# Reading a nanobody's interface with a FeoA family protein

The target is a FeoA family protein from Neglectibacter, and the sequence used here may represent just one of its domains. FeoA proteins are small partners in bacterial ferrous iron uptake.

Target sequence: MNQNFQLNDLRPGQTASVSSLSVEGTMRRRLQDMGLIEGTRVECIGVSPLGDPAAYLIRGAVVALRKKDAGGIGIEGSSISRSRETSPSFSRRKGDRPAAHTVPLGTVRD

The binder is a nanobody of 113 residues, with three variable loops called CDR1, CDR2 and CDR3. Both chains are numbered sequentially, without an antibody numbering scheme.

Starting design: QVQLVESGGGLVQPGRSLRLSCAASGYISEYDQMAWYRQAPGKQRELVASILFEGYTYYADSVKGRFTISRDNGKNTVYLQMNSLKPEDTAVYYCNVFLTDYWGQGTQVTVSS

This is the structural model for those sequences.
Amino acid sequence: MNQNFQLNDLRPGQTASVSSLSVEGTMRRRLQDMGLIEGTRVECIGVSPLGDPAAYLIRGAVVALRKKDAGGIGIEGSSISRSRETSPSFSRRKGDRPAAHTVPLGTVRD
Amino acid sequence: QVQLVESGGGLVQPGRSLRLSCAASGYISEYDQMAWYRQAPGKQRELVASILFEGYTYYADSVKGRFTISRDNGKNTVYLQMNSLKPEDTAVYYCNVFLTDYWGQGTQVTVSS
Repeated sequence: MNQNFQLNDLRPGQTASVSSLSVEGTMRRRLQDMGLIEGTRVECIGVSPLGDPAAYLIRGAVVALRKKDAGGIGIEGSSISRSRETSPSFSRRKGDRPAAHTVPLGTVRD
Repeated sequence: QVQLVESGGGLVQPGRSLRLSCAASGYISEYDQMAWYRQAPGKQRELVASILFEGYTYYADSVKGRFTISRDNGKNTVYLQMNSLKPEDTAVYYCNVFLTDYWGQGTQVTVSS
């Protein structure tokens, strides 16, 4: 009951609710500005090939956090769940065209 | 220990384009998330765009469809292509290692007839 997990405990394809924010300084302020507050759902969508940093989906934006920084974000262990069956393929396919670039570079826009 | 140098700003007419560059030196990996911010006179610095490894991007609503952030991992350089510029885009543009205090010096963009 008193054992809280940290965001860096979240594996790719898992989601959880934020329970606390103990990061300090600029990072704390900017994360809070993004809406990373208690109760916010976060998802780990992948880990870099070197094992650090990891990529997290927070309120529709992808944010890279290193273990030292993700360790300052508490999550509720009871809230950890799998996002969906496509989680492993999701990280592999993120090199494909992002939604923000759906207009091909060589295409004239109306 | 990380240095960011912006370039490519200038004075342009509405409807024209500029391409900003941010050259990074020091200990920055290709997995670090990079961002462009801007600050207009009398306003707070605002996030314009960000880019992560694997092409994940974010754009402020005011620039969607007009601005494109991109990255050359081999050169440790981030770009902001700014098309269809408007007077409201007038600001100092800053490169930033996202969620850190590592900032460039800024490059002025002025859009004026």

The site on the target includes a helix carrying Thr26, Met27 and Arg30, strands carrying Ile45 and Val62 to Ala64, and loop residues such as Pro53 and Arg66. At the start, CDR3 meets the helix, CDR2 lies on the strands, and CDR1 reaches both strand and loops.

All structures and outcomes here come from a prediction model, and real binding may differ. Substitutions are always in the binder, and each mutant is made from, and compared with, the best design so far.

## p.Tyr56Val and p.Tyr59Ser

In CDR2, Tyr56 rests against the target's Ile45, Val62 and Phe90, while Tyr59 makes no consistent contact. With valine and serine in their places, the model finds binding less likely.

It cannot place the mutant confidently. Losing the ring at 56 may cost hydrophobic contact, but either substitution could be responsible.

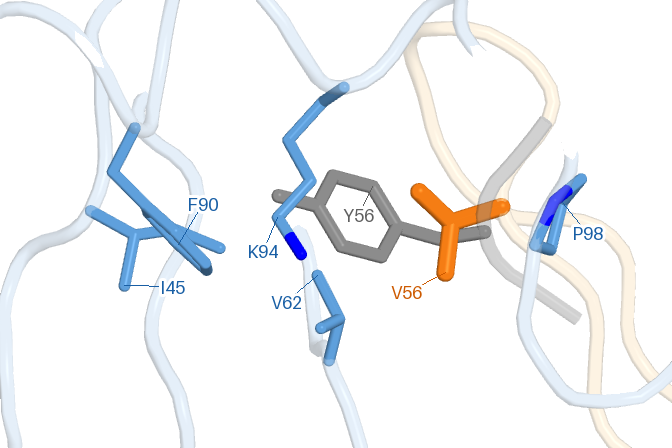
The p.Tyr56Val substitution, overlaid on the earlier pose near target Ile45, Val62 and Phe90, with the old side chain gray, the new one orange and target residues blue. Dashes in these pictures mark polar contacts in a single prediction; some don't hold up in repeat predictions, and the text doesn't count them.

## p.Thr57Phe

Thr57, also in CDR2, only grazes the target's Pro98. The phenylalanine mutant is more likely to bind, by the model, and becomes the best design so far.

The ring lies against target Arg97 and Pro98, probably reaching surface that threonine is too short to cover.

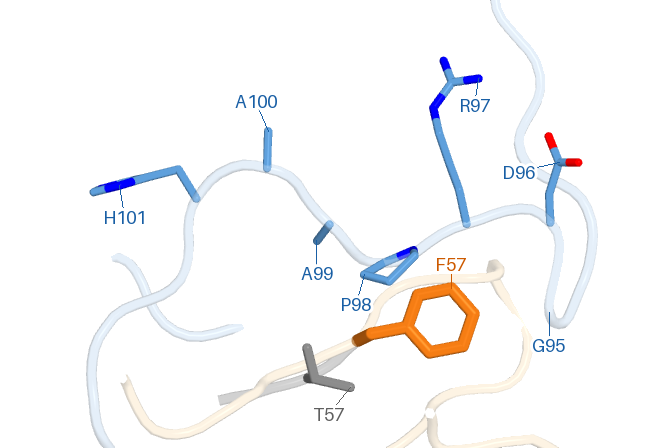
The p.Thr57Phe substitution beside target Arg97 and Pro98.

## p.Asp32Gly and p.Leu52Ile

Asp32 in CDR1 forms a salt bridge with target Arg66, and Leu52 in CDR2 touches target Val62 and Ala64. Changing both makes predicted binding far less likely.

No reliable pose emerges. Glycine may loosen CDR1, and isoleucine, which branches closer to the backbone, may fit the strand poorly. Their effects cannot be separated.

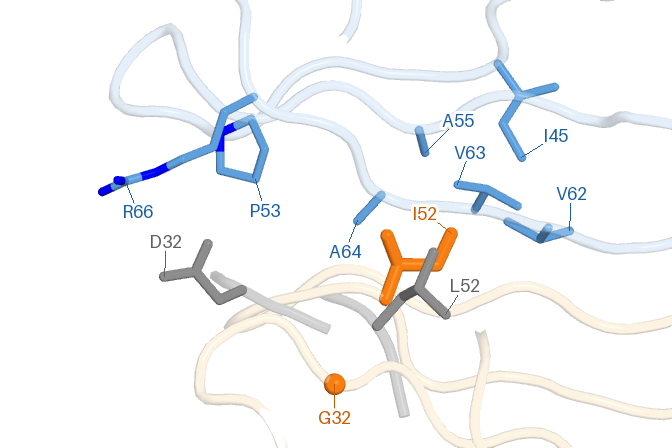
The p.Leu52Ile and p.Asp32Gly substitutions near target Val62, Ala64 and Arg66.

## p.Tyr56Phe

This substitution removes only the hydroxyl from Tyr56, which now contacts target Ile45 and Val62. The modelled chance of binding falls.

Phenylalanine keeps those contacts and adds target Phe90. Elsewhere, however, binder Tyr27 loses a backbone hydrogen bond to target Arg66, and binder Phe57 leaves target Pro98. These losses may outweigh the local gain.

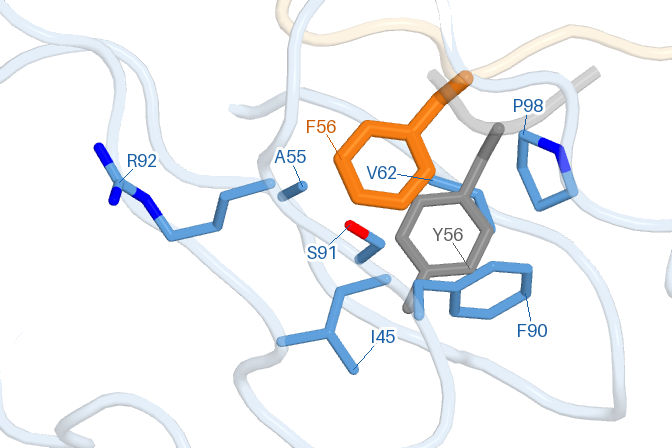
The p.Tyr56Phe substitution with target Ile45, Val62 and Phe90.

## p.Tyr27Asp and p.Tyr58Val

Tyr27 in CDR1 has that backbone hydrogen bond to target Arg66, while Tyr58 in CDR2 leans on target Thr102 and Val103. The model rates the double mutant more likely to bind, so both substitutions join Phe57 in the best design so far.

Asp27 has no stable partner, and Val58 meets target Val62 and His101. The pose moves: binder Asp32 gains target Pro53, and binder Tyr56 gains target Ala55 and a hydrogen bond to the Ile45 backbone. Binder Tyr31 releases target Ser48, Pro49 and Leu50. A closer fit to the strands may explain the gain, though neither substitution can claim it alone.

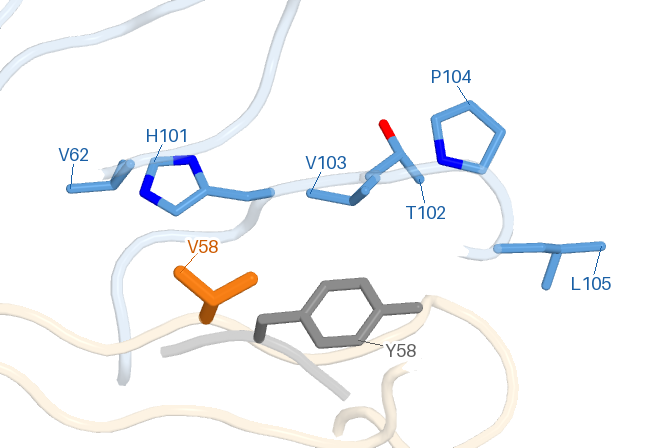
The p.Tyr58Val substitution among target Val62, His101, Thr102 and Val103.

## p.Thr100Gln

Thr100 in CDR3 makes a backbone hydrogen bond to target Arg30. With the longer glutamine here, binding is predicted to be less likely.

The bond survives, but the nanobody shifts. Its Tyr31 picks up target Leu50 and Pro53, and its Gln33 picks up Ala64, while its Asp32 loses Pro53. These exchanges do not clearly explain the decline.

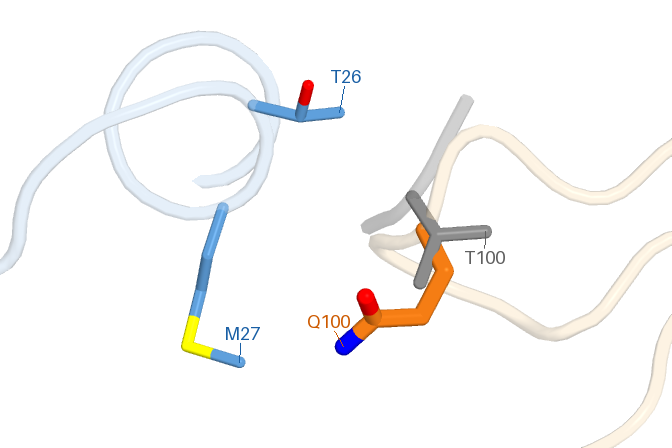
The p.Thr100Gln substitution near target Thr26 and Met27.

## p.Ser29Asp

Ser29 in CDR1 has a backbone hydrogen bond to target Arg66. Aspartate introduces a negative charge, and the resulting mutant is less likely to bind in the model.

A salt bridge to Arg66 does form, and binder Tyr31 gains target Leu50. But binder Asp32, Tyr56 and Leu99 lose their packing against target Pro53, Ala55 and Arg30, respectively. An exposed charge pair apparently cannot repay that loss.

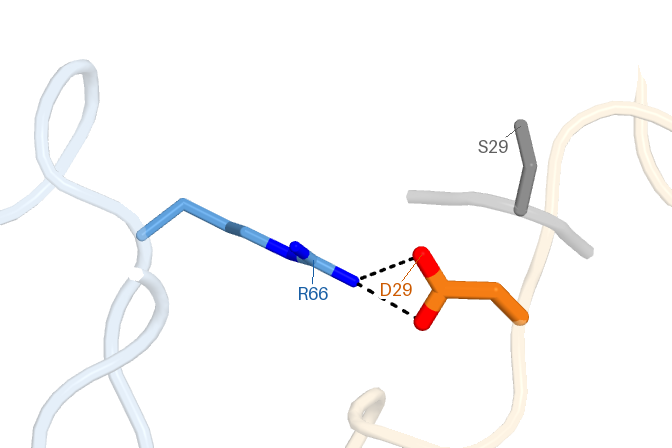
The p.Ser29Asp substitution next to target Arg66.

## p.Phe98His

Phe98 in CDR3 sits against target Val63. Swapping it for histidine lowers the computed likelihood of binding.

Histidine only brushes target Met34 and Val63. The pose changes, with binder Phe53 gaining target Ala64 and binder Leu99 trading target Arg30 for Val63. A smaller, more polar ring probably suits this greasy patch less well.

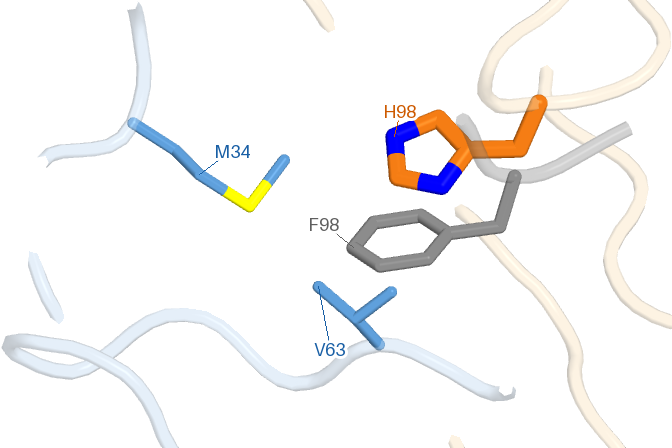
The p.Phe98His substitution beside target Met34 and Val63.

## p.Gly55Met

Gly55 in CDR2 has no lasting contact with the target. Given a methionine here, the nanobody is far less likely to bind, according to the model.

The mutant has no dependable pose. Glycine allows backbone angles that other residues resist, so it may be shaping CDR2, or there may be no room for a long side chain.

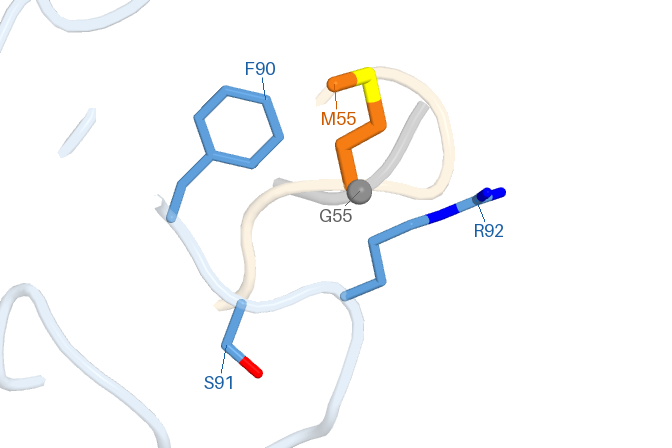
The p.Gly55Met substitution near target Phe90, Ser91 and Arg92.

## p.Asp32Ser and p.Gly55Arg

Asp32 now touches target Pro53 as well as pairing with Arg66, whereas Gly55 has no regular partner. Serine and arginine together sharply reduce the predicted chance of binding.

Again the model settles on no confident arrangement. Since replacing Gly55 alone has a similar effect, this mutant says little about Asp32.

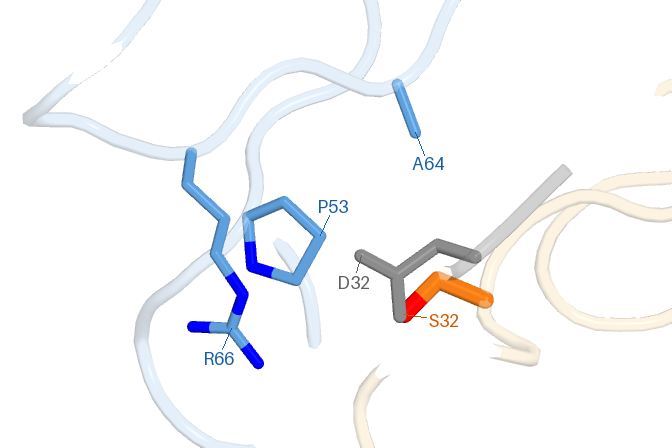
The p.Asp32Ser substitution with target Pro53, Ala64 and Arg66.

## p.Asp32Pro

Here Asp32, with its target Pro53 contact and Arg66 salt bridge, is the only residue changed. Proline makes binding more likely in the prediction, and is carried forward in the best design so far.

Its ring nestles against target Pro53, Ala64 and Arg66, and neighbouring binder Gln33 adds packing on Ala64. The salt bridge is therefore dispensable in the model. Proline probably offers a snug nonpolar fit and a stiffer loop, which glycine and serine would not.

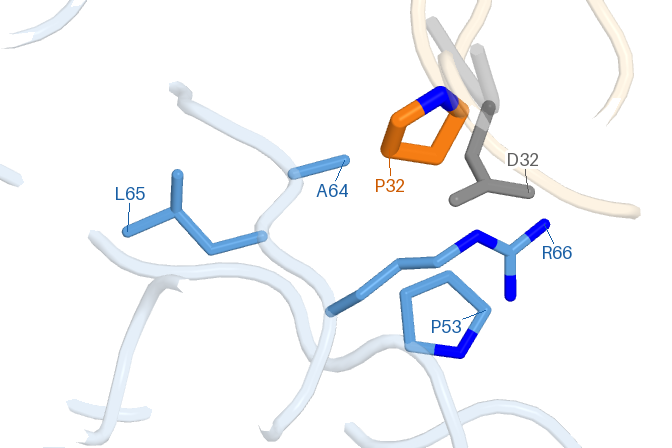
The p.Asp32Pro substitution among target Pro53, Ala64 and Arg66.

## p.Gly55Arg and p.Tyr56Leu

Gly55 still lacks a steady contact, and Tyr56 rests on target Ala55. The model considers this double mutant much less likely to bind.

In an altered pose, Arg55 merely skims target Val108 and Arg109, and Leu56 skims Ala55 and Val108. The result fits a need for glycine at 55, although losing the tyrosine may contribute.

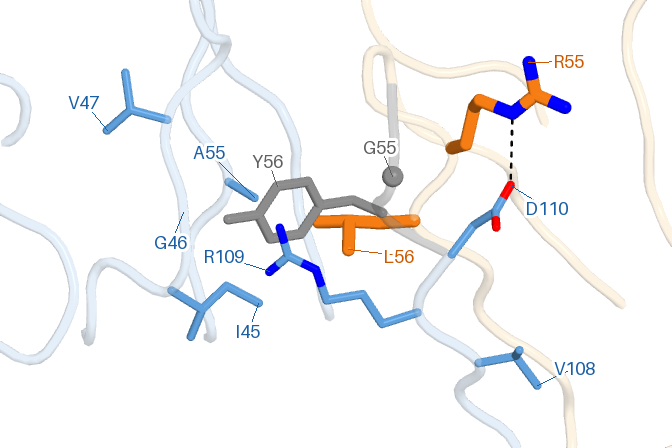
The p.Tyr56Leu and p.Gly55Arg substitutions near target Ala55, Val108 and Arg109.

## p.Tyr59Thr and p.Asn96Leu

Tyr59 in CDR2 makes no persistent contact, and Asn96 in CDR3 only just reaches target Arg30. Predicted binding is less likely with threonine and leucine.

The binder repositions, leaving Thr59 in faint contact with target His101 and Leu96 with target Thr107. Such marginal contacts do not explain the outcome.

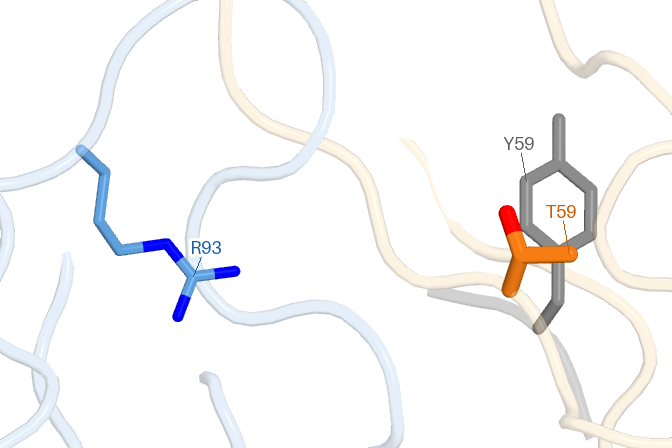
The p.Tyr59Thr substitution near target Arg93.

## p.Leu52Gly and p.Thr100Asp

Leu52 covers target Ala55, Val62 and Ala64, and Thr100 retains its backbone bond to target Arg30. For this pair, the modelled likelihood of binding drops steeply.

Asp100 keeps the bond, but Gly52 holds no contact, the pose slips, and binder Phe98 loses target Met34. Stripping leucine from a hydrophobic surface is a plausible cause, though it is not tested alone.

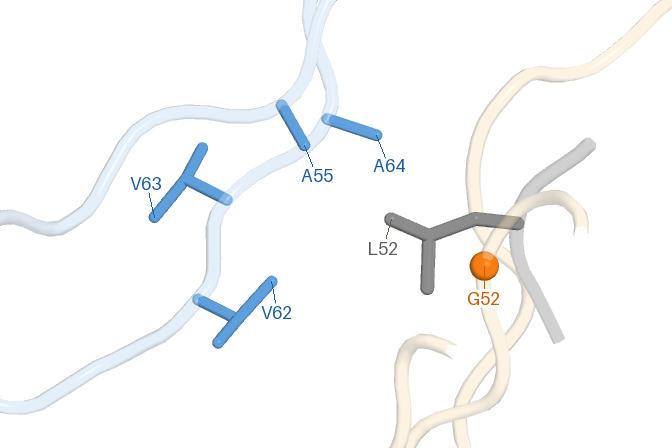
The p.Leu52Gly substitution beside target Ala55, Val62 and Ala64.

## p.Gln33Phe

Gln33 in CDR1 hydrogen-bonds to the target backbone at Val62 and Ala64, and packs against Val63 and Ala64. A phenylalanine mutant is, by the model, far less likely to bind.

Its placement is uncertain. The ring is bulkier and cannot make the amide's hydrogen bonds, so it probably leaves the strand's polar backbone unsatisfied.

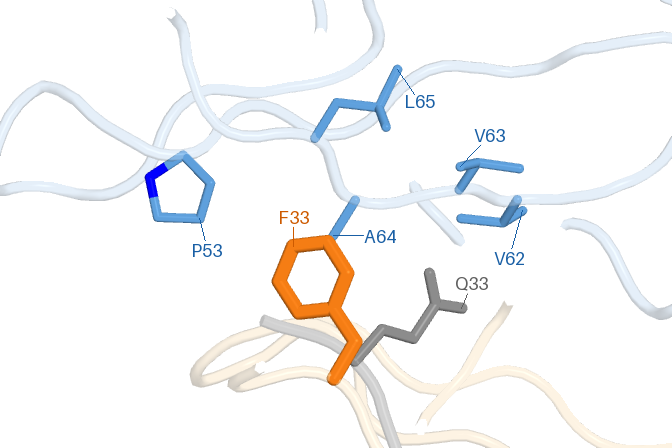
The p.Gln33Phe substitution, overlaid on the earlier pose by target Val62, Val63 and Ala64.

## p.Phe53His

Phe53 in CDR2 spreads across target Val47, Ser48, Pro53, Ala54, Ala55 and Ala64. Histidine leaves the nanobody much less likely to bind, as modelled.

His53 keeps no steady contact and the pose changes. Binder Asn96 gains a hydrogen bond to target Arg30, but binder Pro32 loses target Arg66 and binder Tyr56 loses target Ala55. This largely nonpolar patch seems to need a hydrophobic ring.

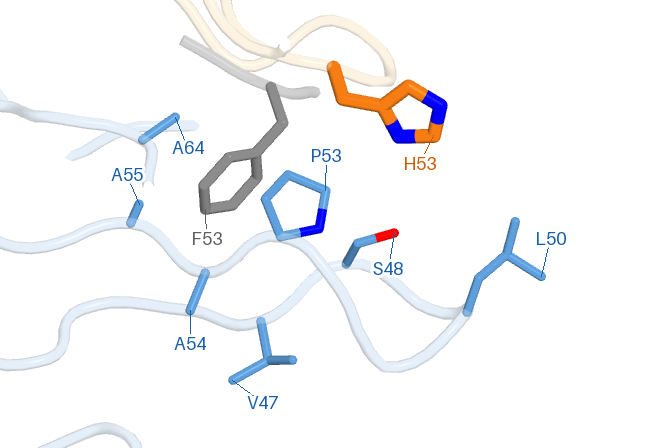
The p.Phe53His substitution near target Val47, Pro53, Ala55 and Ala64.

## What the predictions favor

The best design overall carries p.Tyr27Asp, p.Asp32Pro, p.Thr57Phe and p.Tyr58Val. The model is confident of its interface and finds it far more likely to bind than the start. Phe57 is retained, although its early contacts no longer feature.

Final design: QVQLVESGGGLVQPGRSLRLSCAASGDISEYPQMAWYRQAPGKQRELVASILFEGYFVYADSVKGRFTISRDNGKNTVYLQMNSLKPEDTAVYYCNVFLTDYWGQGTQVTVSS

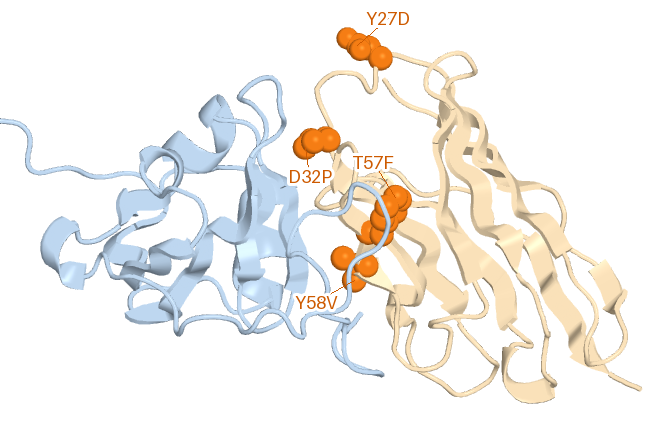
The final complex, with the target pale blue, the binder pale orange and side chains that differ from the start as orange spheres.

The predictions favor hydrophobic cover over the target's strands, from binder Leu52, Phe53, Tyr56, Val58 and Phe98. Within that cover, the target backbone at Val62 and Ala64 calls for a hydrogen-bonding side chain such as Gln33. Compact, nonpolar Pro32 suits the spot between target Pro53, Ala64 and Arg66, while binder Ser29 and Glu30 hold Arg66 through backbone hydrogen bonds.

At the target's helix, binder Leu99 packs against Met27, Arg30 and Leu31, and binder Thr100 makes a backbone bond to Arg30. Binder Asp101 hydrogen-bonds to target Thr26 and forms salt bridges with Arg29 and Arg30, though neither it nor Leu99 is varied here.

The predictions argue against polar rings at binder positions 53 and 98, an aromatic at 33, a long side chain at 55, and replacing Tyr56 or Thr100 with the residues tried. Around target Arg66, they favor preserving close packing over adding a salt bridge.